Scientist: The target is an outer membrane lipoprotein-sorting protein from Gammaproteobacteria: MFVPSVLAEPSVEQRLKQADSYRQEAGSIKAEVGVNQFVQGSLKATQLYDVYTKPGKGSLVVFKSAAEAGQKMLMQDDNYWLFMPKSRRPIRITPMQKLLGDASVGDISSLSWSESYRAEVKQPKLQVNGEDALELLLEAKSKGASYHKIELVLSASDSFPLAANLYLQSGKLAKTAQFSRGVMNNHPAVISMKLLDGIQQKNETIIEFKGSRTIDIDDKLFNPSYLVRNNLENI

The starting binder is a nanobody, numbered sequentially along its chain: EVQLVESGGGLVQPGGSLTLSCAASGFTFGIEQLAWYRQAPGKKRELVAYILIGGLPVYMKSVKGRFTISRDNAKNSVYLQMNSLRAEDTAVYYCAAREGGSKNYYWGQGTLVTVSS

Here is the predicted structure of the unmutated complex.
Amino acid sequence: MFVPSVLAEPSVEQRLKQADSYRQEAGSIKAEVGVNQFVQGSLKATQLYDVYTKPGKGSLVVFKSAAEAGQKMLMQDDNYWLFMPKSRRPIRITPMQKLLGDASVGDISSLSWSESYRAEVKQPKLQVNGEDALELLLEAKSKGASYHKIELVLSASDSFPLAANLYLQSGKLAKTAQFSRGVMNNHPAVISMKLLDGIQQKNETIIEFKGSRTIDIDDKLFNPSYLVRNNLENI
Amino acid sequence: EVQLVESGGGLVQPGGSLTLSCAASGFTFGIEQLAWYRQAPGKKRELVAYILIGGLPVYMKSVKGRFTISRDNAKNSVYLQMNSLRAEDTAVYYCAAREGGSKNYYWGQGTLVTVSS
Repeated sequence: MFVPSVLAEPSVEQRLKQADSYRQEAGSIKAEVGVNQFVQGSLKATQLYDVYTKPGKGSLVVFKSAAEAGQKMLMQDDNYWLFMPKSRRPIRITPMQKLLGDASVGDISSLSWSESYRAEVKQPKLQVNGEDALELLLEAKSKGASYHKIELVLSASDSFPLAANLYLQSGKLAKTAQFSRGVMNNHPAVISMKLLDGIQQKNETIIEFKGSRTIDIDDKLFNPSYLVRNNLENI
Repeated sequence: EVQLVESGGGLVQPGGSLTLSCAASGFTFGIEQLAWYRQAPGKKRELVAYILIGGLPVYMKSVKGRFTISRDNAKNSVYLQMNSLRAEDTAVYYCAAREGGSKNYYWGQGTLVTVSS
């Protein structure tokens, strides 16, 4: 008679929560995000954003580059809005609303994979850049998710996201992503994402998560009426 | 017409090497993923490796260190360098592609690799 010894592997649900932890921070957060567009290896454009996230309220993207100053995008549950400085009425948008190059507002909003998607293991034993990995298939629970399906490659050891194929509701591949490891506020984190368009193969877009900090965020910053009336110069 | 044409299969001794090639043609949009699959007698077709547009290679664990996938986007071609071949690598090898904007994989006809023991 023998007694097998088996090391427990994380469940798919545990893996997604761990993967989220590299893309999200607890509490109310102000993050500084840069988006860089490259064409044939040359930097074409850079845009800067402040992203405010409050648990239970949503995310607010404030455009910081001079040409787009005063623009804001609010994301609450499945409701997404664009606020223009010359308009008294917000415009309904989707998480696919473009920022620069291949980057969309949903890509910088730190949306939760574990809350928005159901998942299963697609490929259990992979190698990526010499690292043991696995691939999960994520399927959106609702139409409010940024992507309908995601093929997500995670590190086997710590569930860090390595790469993703991001699919629209139509089934089309919207883009691919490659994630870079780093440290943010003394914690392991995704510090950048490289986005590649499957149709326009020469374009690269790099999202840099430049820094973040916990701040007190007034609930009114997630109120559409307040956002229409008020300039967010000094948050 | 979409076509995937494999070449480079053959008979090789254990410890030997082969290079498989696949030329893809007839696609309207860019090819998001090129892959090699294999099917041994009596087995299901299994992934060997794939490579994304950005050149990120992904391998099944059992071939890491022995096989190298690469792609030439200008030629819409994918290559599989197979080194240190073993009897268990004997299979029909299939090239596969997924086009941007398509839900479907496209498949080649396959090329036989035999590793004699």

None of these binders has been made or tested; all structures and binding effects are predictions.

Is V58Q, in the binder's CDR2, a gain-of-affinity mutation?

Colleague: No, it reduces predicted affinity. Neither design has a reliable pose on the target, so contacts cannot say why. The start remains the running best.

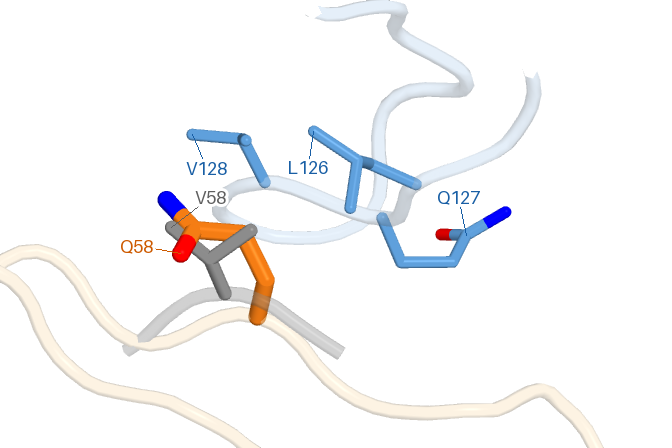
V58Q near target L126, Q127 and V128, with the old side chain gray, the new one orange and target residues blue. Throughout, dashed lines are the polar contacts of just the one model drawn; the text follows the consensus of the predictions, so the two can differ.

Scientist: True or false: Y59D, next door, makes the binder weaker.

Colleague: True, it is predicted to be weaker. An aromatic ring gives way to a short acid, but placement stays uncertain, leaving the loss unexplained. Y59 stays.

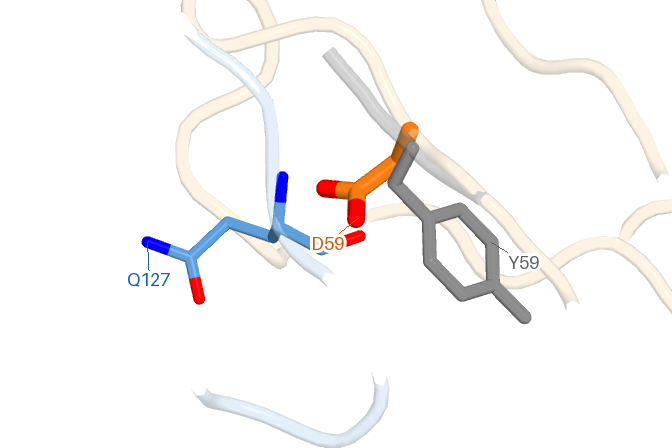
Y59D beside target Q127.

Scientist: Tell me plainly whether E32A in CDR1, together with G101L in CDR3, helps or harms binding.

Colleague: It helps predicted binding, and a credible pose emerges. Binder L101 rests against target K149, E151 and Y167, and forms a backbone-to-backbone hydrogen bond with target G171. Binder A32 has no consistent partner. Leucine may supply an anchor, or removing the acid may help; neither mutation is isolated. Both enter the running best.

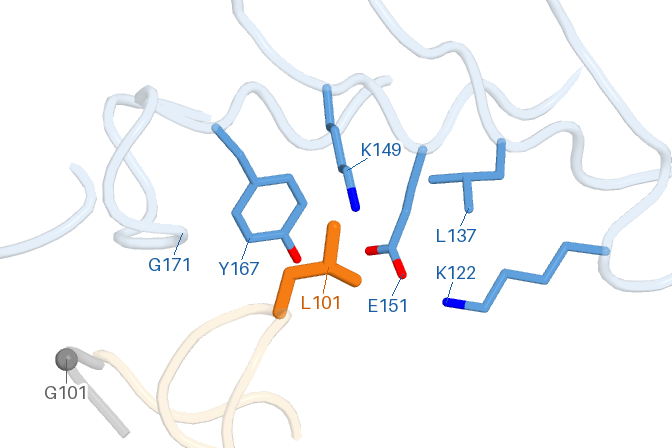
G101L near target K149, E151, Y167 and G171, with the old binder laid onto the new pose.

Scientist: Does S102T in CDR3 gain affinity?

Colleague: No, predicted affinity is about unchanged. Serine only grazes target S170 and G171, and threonine holds no lasting contact, suggesting a peripheral position. Binder I53 also loses target Q201, at little apparent cost. S102 stays.

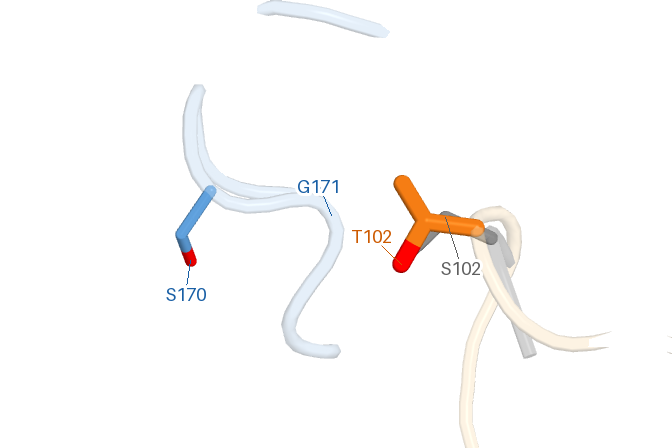
S102T beside target S170 and G171.

Scientist: True or false: L56R in CDR2 weakens binding.

Colleague: True, predicted binding becomes far weaker. Leucine lies against target V128; with arginine, the binder has no dependable pose. A charged group probably suits that nonpolar spot poorly, and the mutation is dropped.

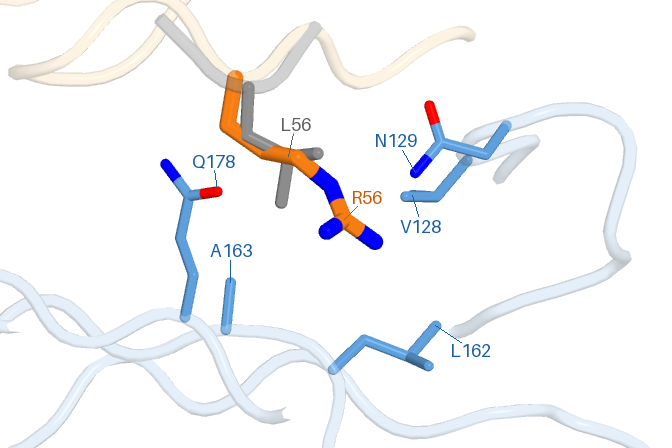
L56R laid onto the earlier design's pose, near target V128, L162, A163 and Q178.

Scientist: Plainly, does Q33R in CDR1 help or harm?

Colleague: It helps, by the prediction. Glutamine merely brushes target E151 and N165, whereas arginine forms salt bridges with target E135 and E151. That charge pairing seems to outweigh the packing lost by binder I31 and I53 on target I199 and Q201, respectively. Binder R98 also loses a potentially repulsive approach to target K122. R33 joins the running best.

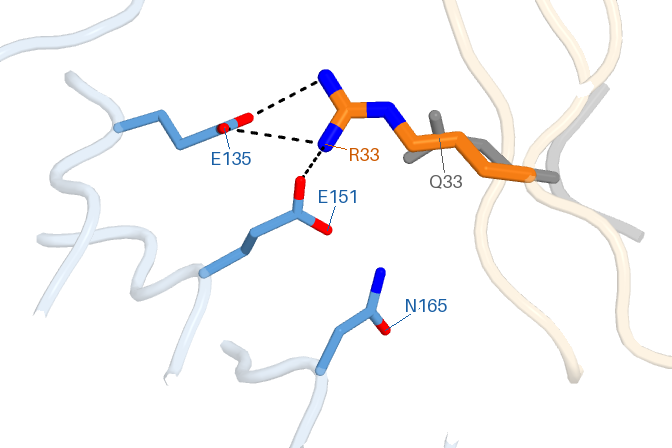
Q33R with target E135, E151 and N165.

Scientist: Is Y50N in CDR2 a gain-of-affinity mutation?

Colleague: No, predicted affinity falls sharply. Tyrosine hydrogen-bonds to target E135, and with asparagine the binder's placement becomes uncertain. Asparagine is presumably too short to make that bond or fill the ring's space. Y50 stays.

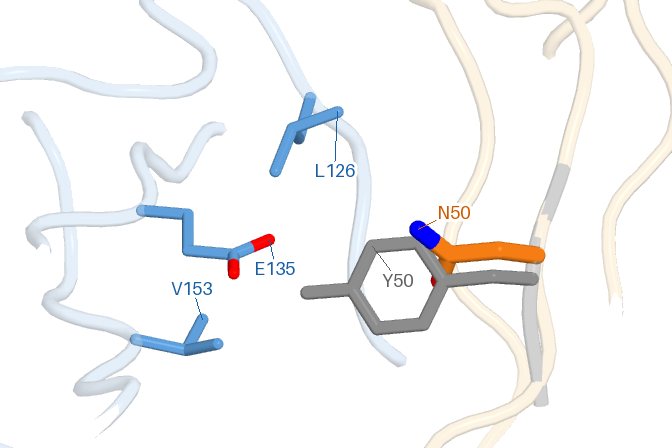
Y50N near target L126, E135 and V153.

Scientist: True or false: G54Y in CDR2, combined with S102T, makes a weaker binder.

Colleague: True, modelled binding weakens. Glycine scarcely reaches target L196, while tyrosine packs against target Q178 and L196. Binder T102 skims target S170 and G171, where the running best's serine has no stable contact. The added contacts don't explain the loss. S102T's earlier neutrality casts suspicion on tyrosine, but that comes from a different background. Neither is kept.

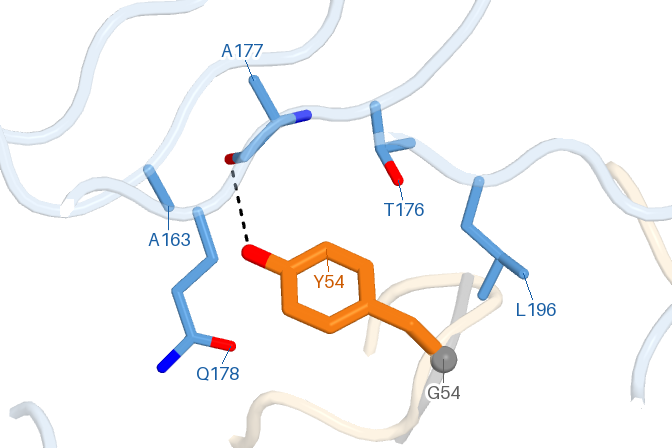
G54Y near target T176, Q178 and L196.

Scientist: Tell me whether G54W alone helps or harms.

Colleague: It harms predicted binding. Tryptophan replaces glycine's glancing contact with packing on target T176, Q178 and L196, plus a hydrogen bond to T176, so contacts again offer no explanation. Perhaps the loop accommodates a large ring poorly. G54 stays.

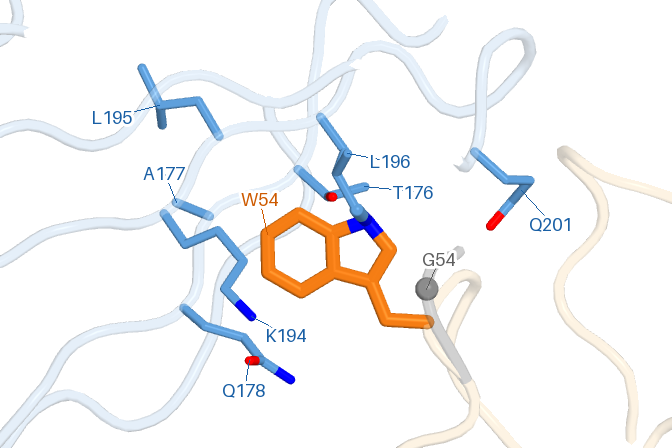
G54W with target T176, Q178 and L196.

Scientist: Does L56Y bring a gain in affinity?

Colleague: Yes, computed affinity improves. Tyrosine keeps leucine's contact with target V128 and extends to target A163 and Q178. Binder I31, L52 and I53 also gain packing on target I199, N165 and L196, respectively. Given arginine's result, this site seems to welcome a larger side chain if it is uncharged. Y56 is carried forward.

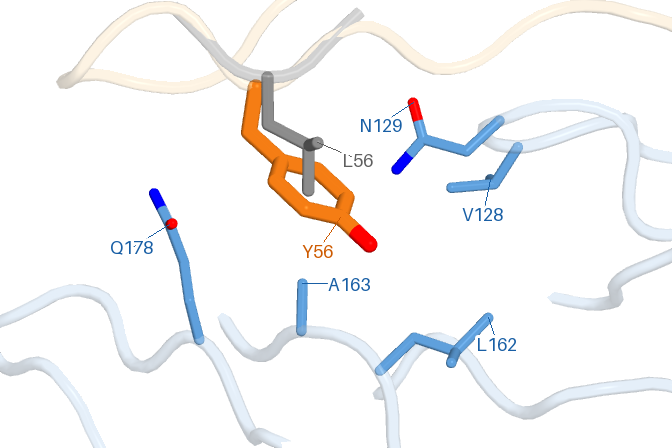
L56Y with target V128, A163 and Q178.

Scientist: True or false: F29G in CDR1 weakens the binder.

Colleague: False, it is predicted to bind more strongly. Neither residue steadily touches the target, but binder A32 now makes a backbone hydrogen bond to target N165 and nestles against target Y167 and L173. Meanwhile, binder I31, L47 and L52 lose their packing on target I199, Q123 and N165. Glycine may let CDR1 settle differently. G29 joins the running best.

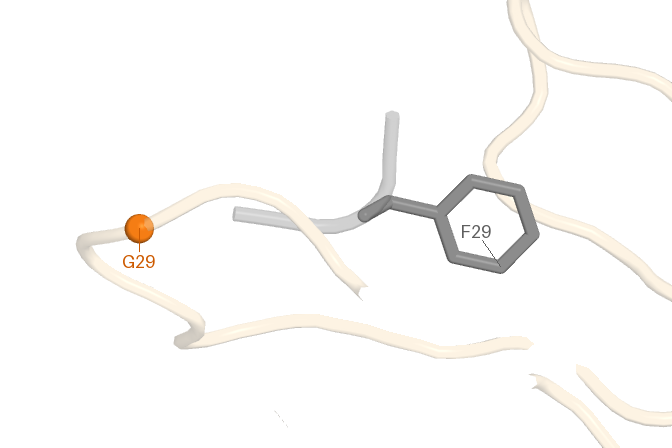
F29G with the old binder laid onto the new pose and no target residue close enough to draw.

Scientist: Put plainly, does R33H help or harm?

Colleague: It harms expected binding. Arginine's salt bridges to target E135 and E151 give way to faint contacts with those acids and target N165 and Y167. Binder A32 also loses target L173. Histidine is shorter and mostly neutral, which likely makes it a poorer partner for the acids. R33 stays.

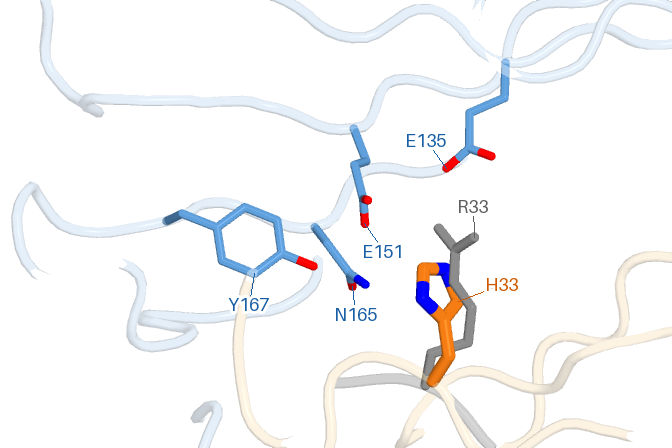
R33H near target E135, E151, N165 and Y167.

Scientist: Is G30T in CDR1 a gain-of-affinity mutation?

Colleague: Yes, predicted affinity rises. Glycine's backbone hydrogen bond with target G198 is replaced by threonine packing against that residue, and binder framework residue L47 regains target Q123. The added packing may be worth more than the lost bond. T30 is kept.

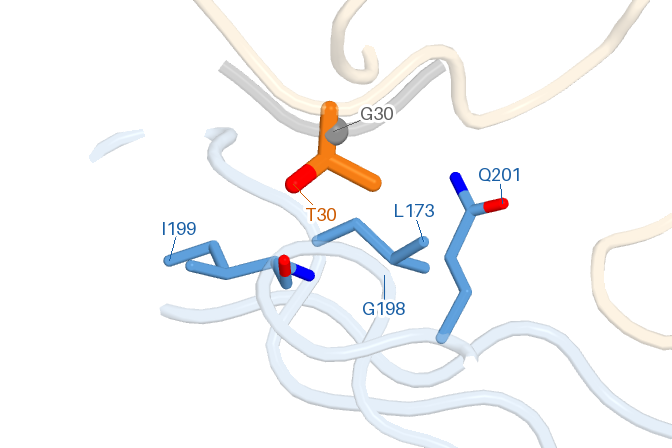
G30T near target L173, G198, I199 and Q201.

Scientist: True or false: G54I makes binding weaker.

Colleague: False; predicted binding barely shifts. Glycine lightly touches target Q178 and L196, while isoleucine sits against target T176, K194 and L196. Binder I53 loses target G198, however, so gains and losses may cancel. The running best keeps glycine.

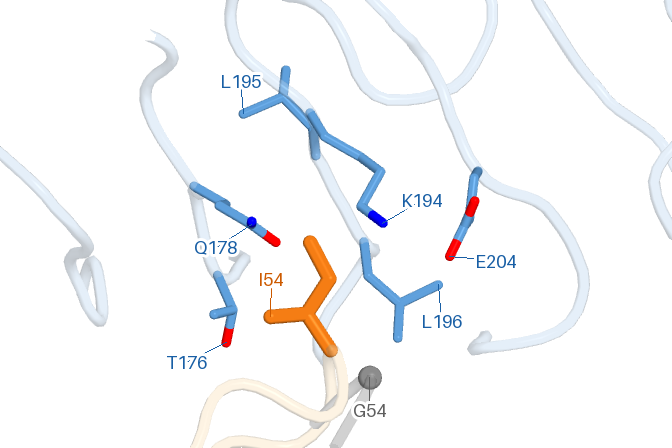
G54I with target T176, K194 and L196.

Scientist: Tell me plainly whether V58A helps or harms.

Colleague: It greatly harms predicted binding. Valine packs against target L126 and V128, whereas alanine only grazes that stretch. Binder L52 loses target T176, and binder K61 loses its backbone hydrogen bond with target K125 and its packing on target D132. New contacts from binder Y50 to target L126 and binder Y56 to target L162 evidently don't compensate. Since glutamine also fares worse in the starting design, this position probably needs nonpolar bulk. V58 stays.

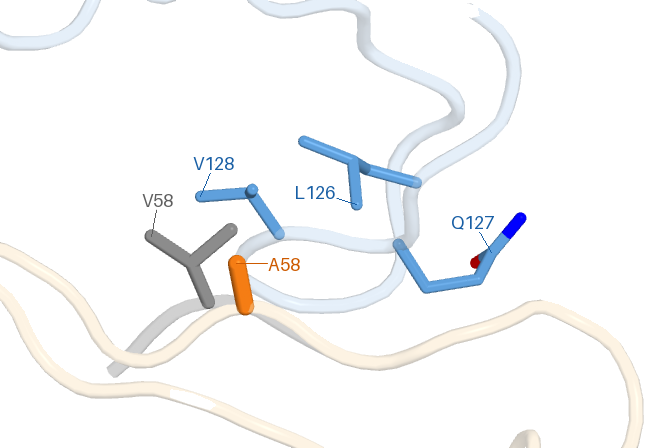
V58A beside target L126, Q127 and V128.

Scientist: Which design is best overall?

Colleague: The one carrying F29G, G30T, E32A, Q33R, L56Y and G101L, predicted to bind far better than the start, with a confidently modelled interface: EVQLVESGGGLVQPGGSLTLSCAASGFTGTIARLAWYRQAPGKKRELVAYILIGGYPVYMKSVKGRFTISRDNAKNSVYLQMNSLRAEDTAVYYCAAREGLSKNYYWGQGTLVTVSS

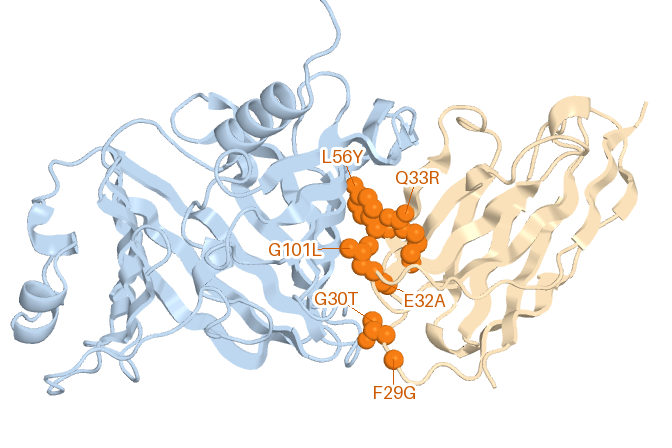
The final complex, with the target pale blue, the binder pale orange and side chains that differ from the start as orange spheres.

Scientist: What does this target want from a binder?

Colleague: The predictions favor long side chains that reach the target's strand acids, E135 and E151. Binder R33 pairs with both, Y50 hydrogen-bonds to the first, and R98 forms a salt bridge with the second, although both arginines lie near the like-charged target K122. They also favor nonpolar cover for target L126 and V128, with valine at binder position 58 and an uncharged ring at 56. Alongside, binder Y59 and K61 bond backbone to backbone with target Q127 and K125.

Around target Y167, the favored combination is a small binder A32 and a hydrophobic L101, with glycine at 29 and threonine at 30 apparently helping CDR1 fit. The predictions argue against shortening binder residues 33, 50 or 58, placing arginine at 56, or putting a large aromatic at 54, where extra contacts bring no expected gain.